# Design review: a nanobody against a Desulfurobacteriaceae thioredoxin

A phenylalanine in one of the target's strands marked the centre of this site, with a helix to one side and a run of glutamates following it. The target was a thioredoxin from Desulfurobacteriaceae, possibly one domain of a longer protein, and the binder was a nanobody. All structures and binding effects here were computed rather than measured, and they may be mistaken.

Target sequence: MEVKLILFSSKECSRCLALKSKLKELALEFGALFEEVDIDENRELAAERMVFSAPVVVLEVDGRESARWAGIFPLFPIESLLRRISS

Starting nanobody: QVQLQESGGGLVQAGGSLRLSCAASERLSFLNTMGWFRQGPGKEREFAAAIDLLRGSTYYADSVKGRFTISRDNDKNTVYLQMNSLKPDDTAVYYCAATTIFNIPLKDFEKYVNYWGQGTQVTVSS

The two are predicted to dock like this:
Amino acid sequence: MEVKLILFSSKECSRCLALKSKLKELALEFGALFEEVDIDENRELAAERMVFSAPVVVLEVDGRESARWAGIFPLFPIESLLRRISS
Amino acid sequence: QVQLQESGGGLVQAGGSLRLSCAASERLSFLNTMGWFRQGPGKEREFAAAIDLLRGSTYYADSVKGRFTISRDNDKNTVYLQMNSLKPDDTAVYYCAATTIFNIPLKDFEKYVNYWGQGTQVTVSS
Repeated sequence: MEVKLILFSSKECSRCLALKSKLKELALEFGALFEEVDIDENRELAAERMVFSAPVVVLEVDGRESARWAGIFPLFPIESLLRRISS
Repeated sequence: QVQLQESGGGLVQAGGSLRLSCAASERLSFLNTMGWFRQGPGKEREFAAAIDLLRGSTYYADSVKGRFTISRDNDKNTVYLQMNSLKPDDTAVYYCAATTIFNIPLKDFEKYVNYWGQGTQVTVSS
């Protein structure tokens, strides 16, 4: 079972640096993969994933999207879902 | 887009040493793992070494373990492959590789590679 966190970011996203740091910590804790995607440099992929602004966090399990969070959101639901998947 | 530029290849006598370098270009903050693959004449490309750029942990193919050392300079987003005790069987084109995916199992690096260099030739004469 492969669990992956994706942060869709942009240069204008002031919270993205802190989100990146926290998501890397969660990835380490729960054995998940993590990737950051700049939506301005990856416009086609962002559009395909229905990501129109930053930040967006997507959680995938075996390559399939299981959840997403956009705009302003707490990290606790992300951690809770990772904990449930890993248990 | 990340570009990978290898350097340091050349001709060397068996038992000699070479040091390869791989520098990533202008989007280096997104790289998480870098490493080396090689392709000898008439052979499939094979994994040689990988390094996690954050933690510094490394993984080596059995064929090079103890003779090759991968290291990094995170400030320059550059990795090095120090190759000692070279043998004719080490003759190959050496490719730098990188992934933007964090926290991969290093033994599975090839599965996650999304940037490849153009390669540098290493020739080991007997």

Residues are numbered sequentially along each chain, without an antibody numbering scheme.

In the starting model, the binder's Phe102 lay against the target's Lys24, Ala27, Leu28 and Phe34, and formed a backbone-to-backbone hydrogen bond with Phe34. Its CDR3 neighbours Thr100, Ile101 and Ile104 followed the target's strand at Leu33 and Glu35, while Asn103 hydrogen-bonded to the target's backbone at Ala27 and Ala32. Further along CDR3, Lys111 and Tyr112 engaged the target's Glu2. From CDR1, Arg27 and Phe30 reached the target's Glu41 and Glu36, respectively.

Each round made one or more substitutions in the current lead, the best design up to that point, beginning with the starting nanobody.

## The strand and its acidic surroundings

Round 1 changed Thr100 to Asn, and the variant was expected to fall far short of the current lead in binding the target. Threonine had hydrogen-bonded to the target's Glu35, whereas asparagine bonded to the backbone of Glu36. Elsewhere, the binder's Lys111 lost its salt bridge to the target's Glu2, and Tyr112 stopped packing against that residue. In this background, the new bond may have come with a shift of CDR3 that loosened its far end.

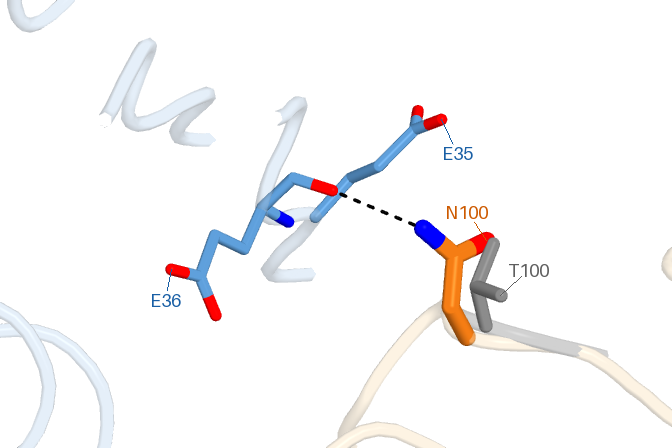
Thr100 to Asn beside Glu35 and Glu36, with the old side chain in gray, the new one in orange and the target's residues in blue. In every panel, a dashed line is a polar contact in that particular model; the text counts only contacts that most of the models share.

Round 2 combined Arg55 to Val, Thr100 to Tyr and Phe102 to Met, which I'd call a heavy loser for predicted binding. The variant could not be placed on the target with confidence. Arg55 had only grazed the target's Leu28, but Thr100 had bonded to Glu35 and Phe102 had bridged helix and strand. The CDR3 changes seemed the likelier causes, though none was isolated.

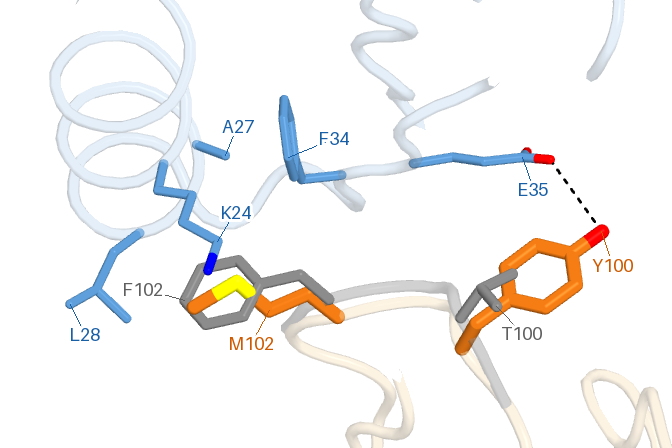
Phe102 to Met and Thr100 to Tyr, with the target's Lys24, Ala27, Leu28, Phe34 and Glu35.

Round 3 changed Arg27 to Leu, and there was reason to expect binding that was neither stronger nor weaker. Arginine had packed against the target's Glu41 and formed a salt bridge with it, while leucine made only glancing contact. That ion pair probably contributed little, as is common where water competes for the charges. The substitution was not kept.

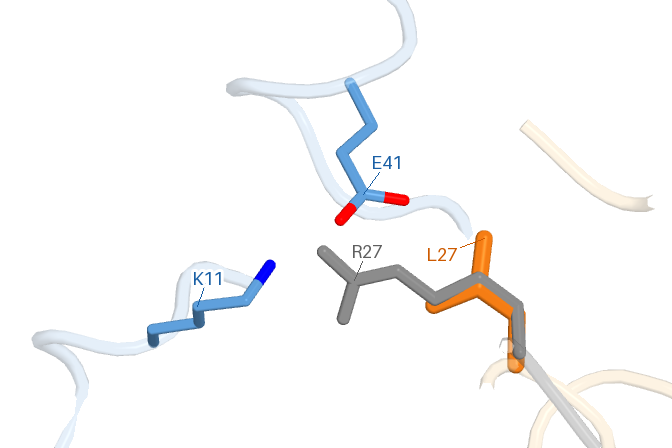
Arg27 to Leu, with the target's Lys11 and Glu41.

In round 4, Ile101 became Val, and the variant was expected to equal the current lead. Both side chains rested on the target's Leu33 and Glu35. Valine keeps isoleucine's hydrophobic, beta-branched shape with one carbon fewer, and that carbon appeared dispensable. The starting design remained the current lead.

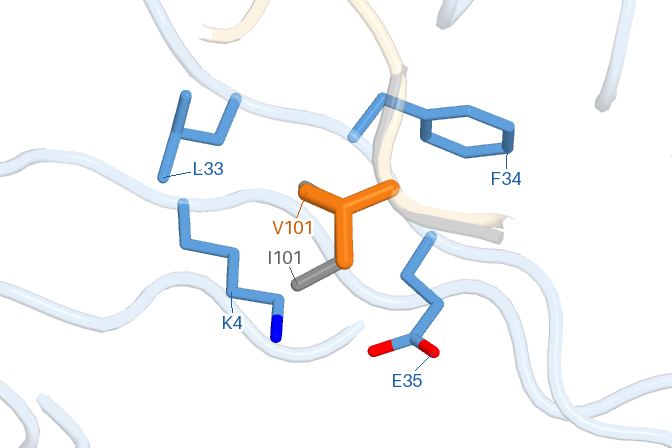
Ile101 to Val, with the target's Lys4, Leu33, Phe34 and Glu35.

Round 5 brought together Thr100 to Val, Asn103 to Asp and Tyr112 to Asn, a set I'd call a major predicted loss. No reliable model of the complex emerged. Valine lacked the hydroxyl that had bonded to the target's Glu35, and aspartate could not donate side-chain hydrogen bonds to the backbone at Ala27 and Ala32. Asparagine lacked the ring that had covered the target's Glu2 and Leu33. Any of these could have mattered.

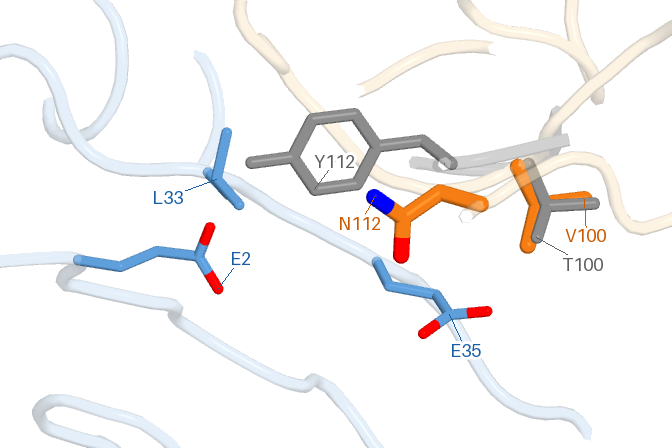
Thr100 to Val and Tyr112 to Asn, laid onto the earlier design's pose, with the target's Glu2, Leu33 and Glu35.

Round 6 changed Ile101 to Tyr, and the prediction was for much weaker binding. Isoleucine had packed on the target's Leu33 and Glu35, but with tyrosine the binding position became uncertain. Since this substitution stood alone, it suggested that a large ring with a polar tip suited this spot less well than a compact aliphatic group.

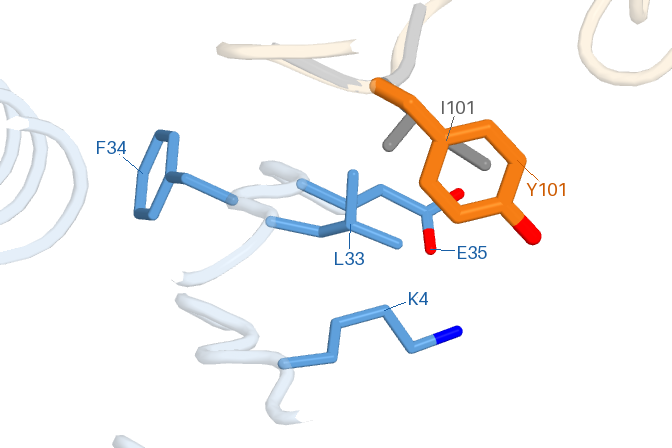
Ile101 to Tyr, with the target's Lys4, Leu33, Phe34 and Glu35.

Round 7 made Thr100 to Gly, Phe102 to Met and Tyr112 to Leu, and the variant was expected to trail the current lead by a wide margin. It had no dependable pose. Together the changes removed the hydroxyls that had bonded to the target's Glu35 and Glu2 and the ring beside Phe34. Glycine may also have made the loop more flexible, but the effects could not be separated.

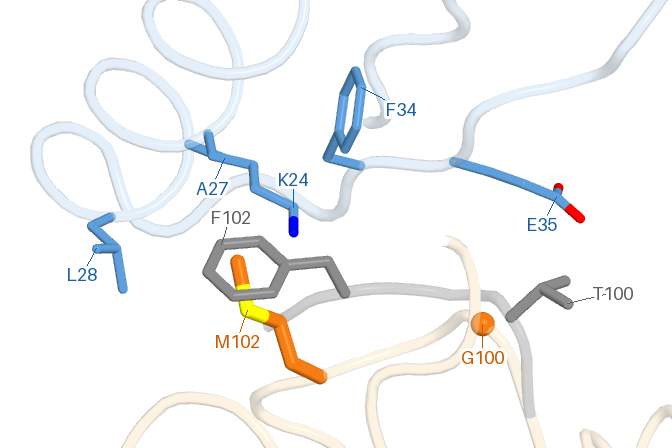
Phe102 to Met and Thr100 to Gly, laid onto the earlier design's pose, with the target's Lys24, Ala27, Leu28, Phe34 and Glu35.

## The helix face and the CDR1 flank

Round 8 changed Asn32 to Ser, which I'd call a severe loser in the predictions. Asparagine had only brushed the target's Lys24, and serine made no consistent contact. The larger changes were in CDR3: Phe102 lost the target's Leu28, and Asn103 lost its bond to the Ala27 backbone while gaining packing on Leu33. Asn32 may therefore have helped hold CDR3 in position against the helix.

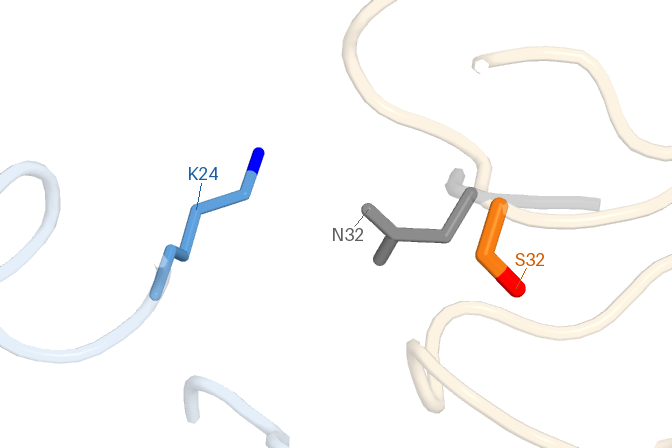
Asn32 to Ser, with the target's Lys24.

Round 9 changed Phe102 to His, and there was reason to expect far weaker binding. Phenylalanine had covered the target's Lys24, Ala27, Leu28 and Phe34, whereas the histidine variant could not be positioned reliably. A smaller, more polar ring was probably a poor match for this largely nonpolar surface.

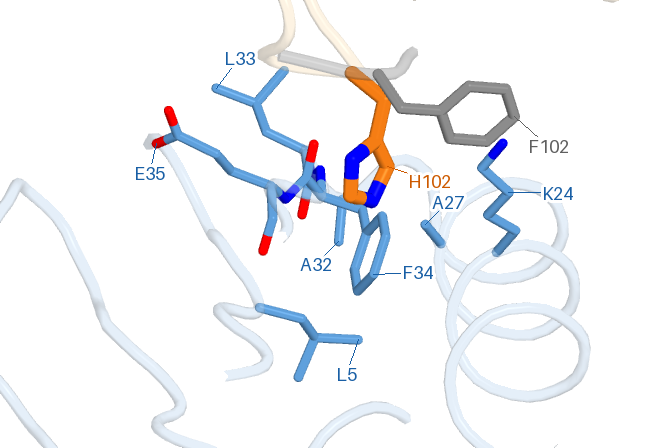
Phe102 to His, laid onto the earlier design's pose, with target residues including Lys24, Ala27, Leu33 and Phe34.

In round 10, Phe30 became Arg, and the variant was expected to match the current lead. Packing against the target's Glu36 gave way to a salt bridge with Asp38. A positive charge suited this acidic flank, but the exchange apparently gained about as much as it gave up, and it was not carried forward.

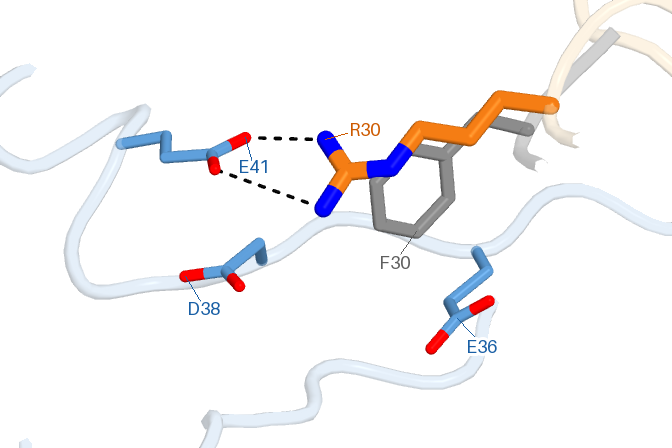
Phe30 to Arg, with the target's Glu36, Asp38 and Glu41.

Round 11 changed Leu54 to Phe, which I'd call a winner for predicted binding. Leucine at this CDR2 position had made no lasting contact, while phenylalanine packed against the target's Leu28. The longer, broader side chain probably buried more of a hydrophobic helix residue that the binder's Phe102 already touched. This variant became the current lead.

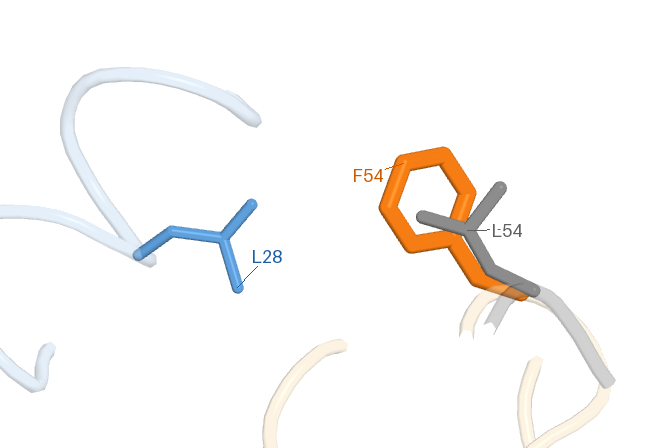
Leu54 to Phe, with the target's Leu28.

Round 12 changed Phe102 to Tyr, and binding was predicted to weaken. Tyrosine kept the packing on the target's Lys24, Ala27 and Phe34, as well as the backbone bond to Phe34, but lost Leu28. The added hydroxyl may have nudged the ring away from that leucine. The current lead kept its phenylalanine.

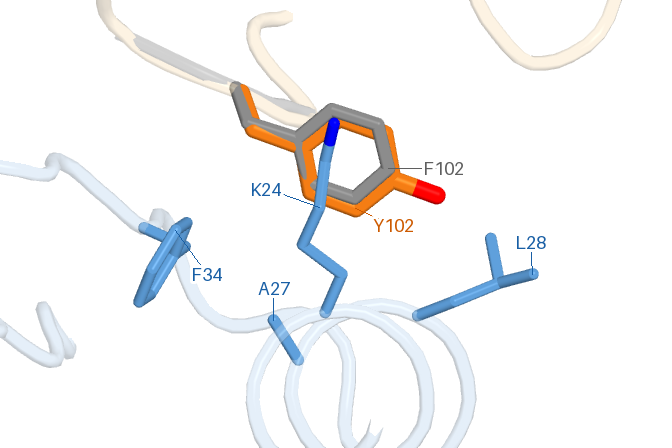
Phe102 to Tyr, with the target's Lys24, Ala27, Leu28 and Phe34.

Round 13 made Phe102 to His again, now with Phe54 present, and the variant was expected to fall well below the current lead. As before, no trustworthy pose replaced phenylalanine's contacts with helix and strand. The extra packing from CDR2 evidently did not compensate for a polar ring at the centre.

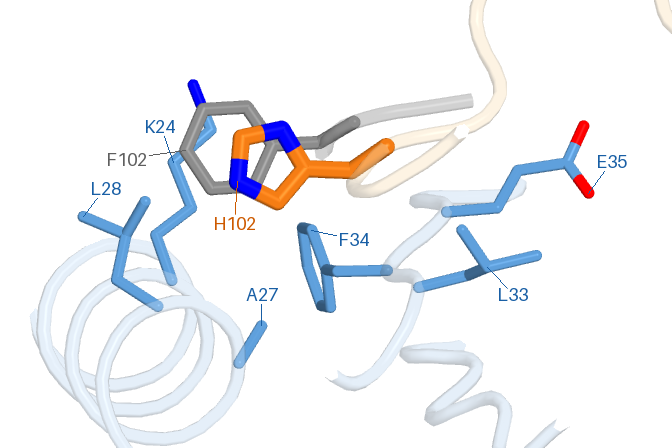
Phe102 to His, laid onto the earlier design's pose, with target residues including Lys24, Ala27, Leu28 and Phe34.

## CDR3 between strand and helix

Round 14 combined Ile101 to Thr, Phe102 to Leu and Ile104 to Val, and I'd call the set a large predicted setback. The complex could not be modelled with confidence. Both isoleucines had rested on the target's Leu33, and Phe102 had lain between Leu28 and Phe34. Each replacement was smaller, so their combined loss of hydrophobic surface was a plausible cause.

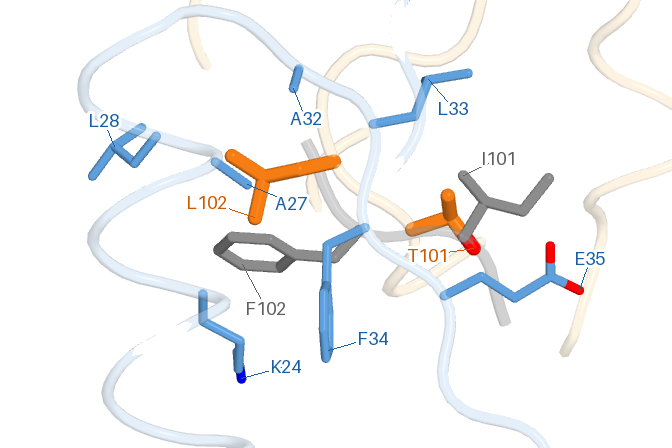
Phe102 to Leu and Ile101 to Thr, with target residues including Lys24, Leu28, Leu33, Phe34 and Glu35.

Round 15 made Ile101 to Phe, Lys107 to Arg and Lys111 to Arg, and there was reason to expect much weaker binding. Phe101 still packed on the target's Leu33 and Glu35, and neither residue at position 107 held a contact. However, Arg111 did not reproduce lysine's salt bridge to the target's Glu2, and Thr100 lost its bond to Glu35. The target's Lys24 gained a hydrogen bond from the binder's Asn32 and packing from Phe54. The binder may have tilted toward the helix at the expense of its acidic partners, though no single substitution could be blamed.

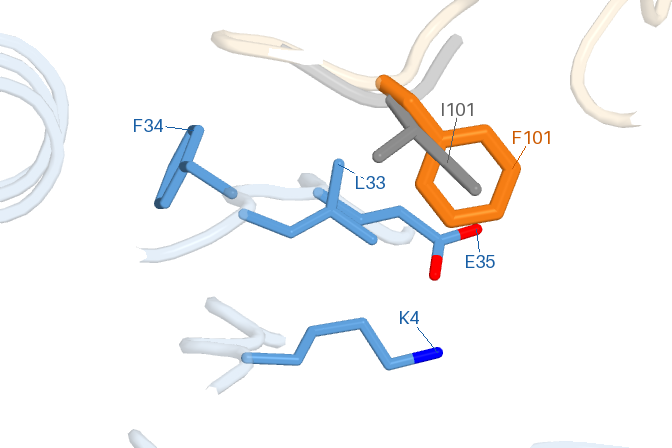
Ile101 to Phe, with the target's Lys4, Leu33, Phe34 and Glu35.

Round 16 combined Phe30 to Ser, Thr100 to Asn and Ile101 to Val, and the variant was expected to surpass the current lead. Phe30 had no stable contact in that lead, and serine made none either. Asn100 exchanged the bond to the target's Glu35 for one to the Glu36 backbone, while Val101 kept the packing on Leu33 and Glu35. All three were carried forward into the new current lead.

Asn100 had made the same exchange in round 1, with a very different predicted result, but this time the contacts of Lys111 and Tyr112 with the target's Glu2 survived. Phe54, Ser30 or Val101 may have helped the loop accommodate it. The contacts did not explain the gain itself, which could be credited only to the combination.

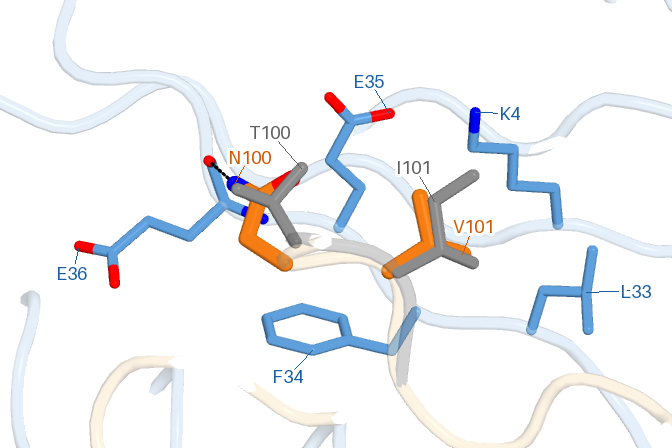
Ile101 to Val and Thr100 to Asn, with the target's Lys4, Leu33, Phe34, Glu35 and Glu36.

## The CDR2 edge and the CDR3 core

Round 17 changed Phe54 to Ile, which I'd call a loser for predicted binding. Phenylalanine had packed on the target's Leu28, whereas isoleucine, like the original leucine, held no contact. Hydrophobicity alone seemed insufficient here, and the ring's reach was the likely difference. Phe54 stayed.

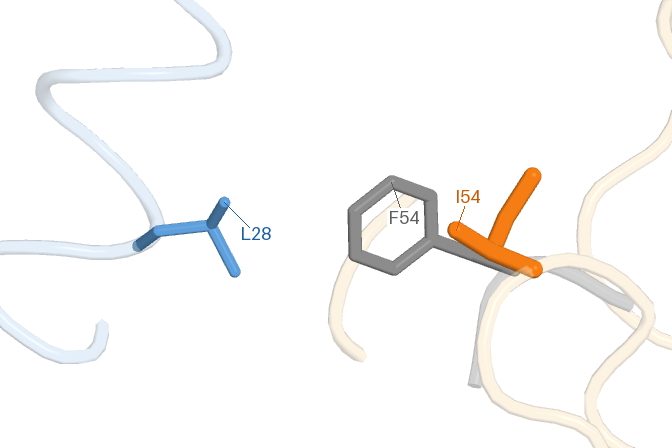
Phe54 to Ile, with the target's Leu28.

Round 18 made Val101 to Lys, Phe102 to Ile and Tyr112 to Trp, and binding was predicted to be far weaker. The variant had no credible placement on the target. It put a charge where valine had met the target's Leu33, removed the ring against Lys24, Leu28 and Phe34, and replaced the tyrosine that had bonded to Glu2. Their individual costs remained unknown.

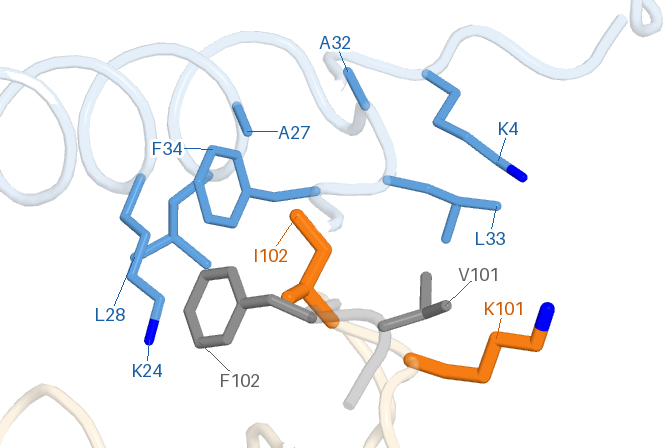
Phe102 to Ile and Val101 to Lys, with target residues including Lys4, Lys24, Leu28, Leu33 and Phe34.

Round 19 combined Asn32 to Asp, Ser57 to Glu and Val101 to Ser, and the variant was expected to fall far short of the current lead. Its position on the target was unresolved. Asn32 had lain just within reach of the target's Lys24, Ser57 had held no contact, and Val101 had packed on Leu33 and Glu35. Losing that packing, disturbing position 32 or adding negative charge near an acidic site could each have contributed.

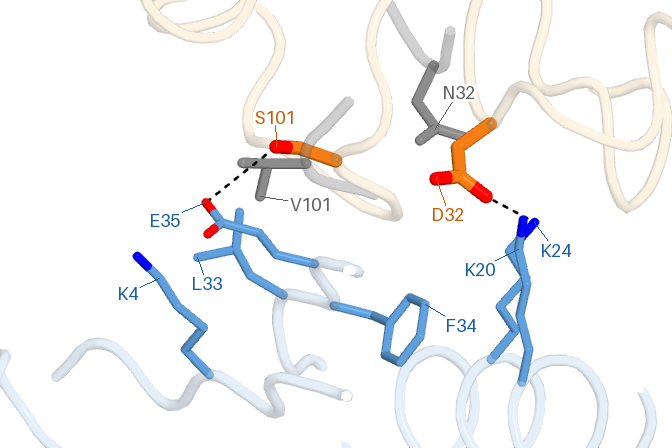
Val101 to Ser and Asn32 to Asp, with target residues including Lys24, Leu33 and Glu35.

## The resulting design

The best design overall was the round 16 variant, carrying Phe30 to Ser, Leu54 to Phe, Thr100 to Asn and Ile101 to Val. It was predicted to bind better than the starting nanobody, and its interface was modelled with confidence.

Final nanobody: QVQLQESGGGLVQAGGSLRLSCAASERLSSLNTMGWFRQGPGKEREFAAAIDLFRGSTYYADSVKGRFTISRDNDKNTVYLQMNSLKPDDTAVYYCAATNVFNIPLKDFEKYVNYWGQGTQVTVSS

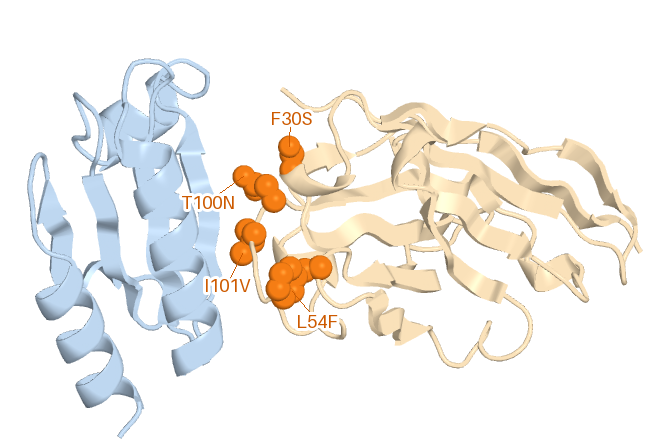
The whole final complex, with the target in pale blue, the binder in pale orange and the side chains that differ from the start as orange spheres.

## What this target wants

The predictions favored phenylalanine at binder position 102, lying against the target's Lys24, Leu28 and Phe34, with its backbone bonded to Phe34. They also favored a second phenylalanine at position 54 to reach Leu28. Loss of a contact with that target leucine accompanied weaker predicted binding in three separate single substitutions.

Along the strand, the models preferred a compact hydrophobic residue, valine or isoleucine, at position 101 over the target's Leu33 and Glu35. Position 100 carried a small hydrogen-bonding side chain in every lead, with asparagine favored only alongside Phe54, Ser30 and Val101. Every lead also kept Asn103 for the target's backbone at Ala27 and Ala32, Ile104 for Leu33, and Lys111 and Tyr112 for Glu2. These four were changed only in combinations, so the case for each was less direct.

Salt bridges from CDR1 to the target's Asp38 or Glu41 offered little predicted advantage. The predictions argued against histidine or tyrosine at 102, tyrosine at 101, leucine or isoleucine at 54, and serine in place of Asn32, despite that asparagine's slight contact with the target. They also disfavored every combination that put a non-aromatic side chain at 102.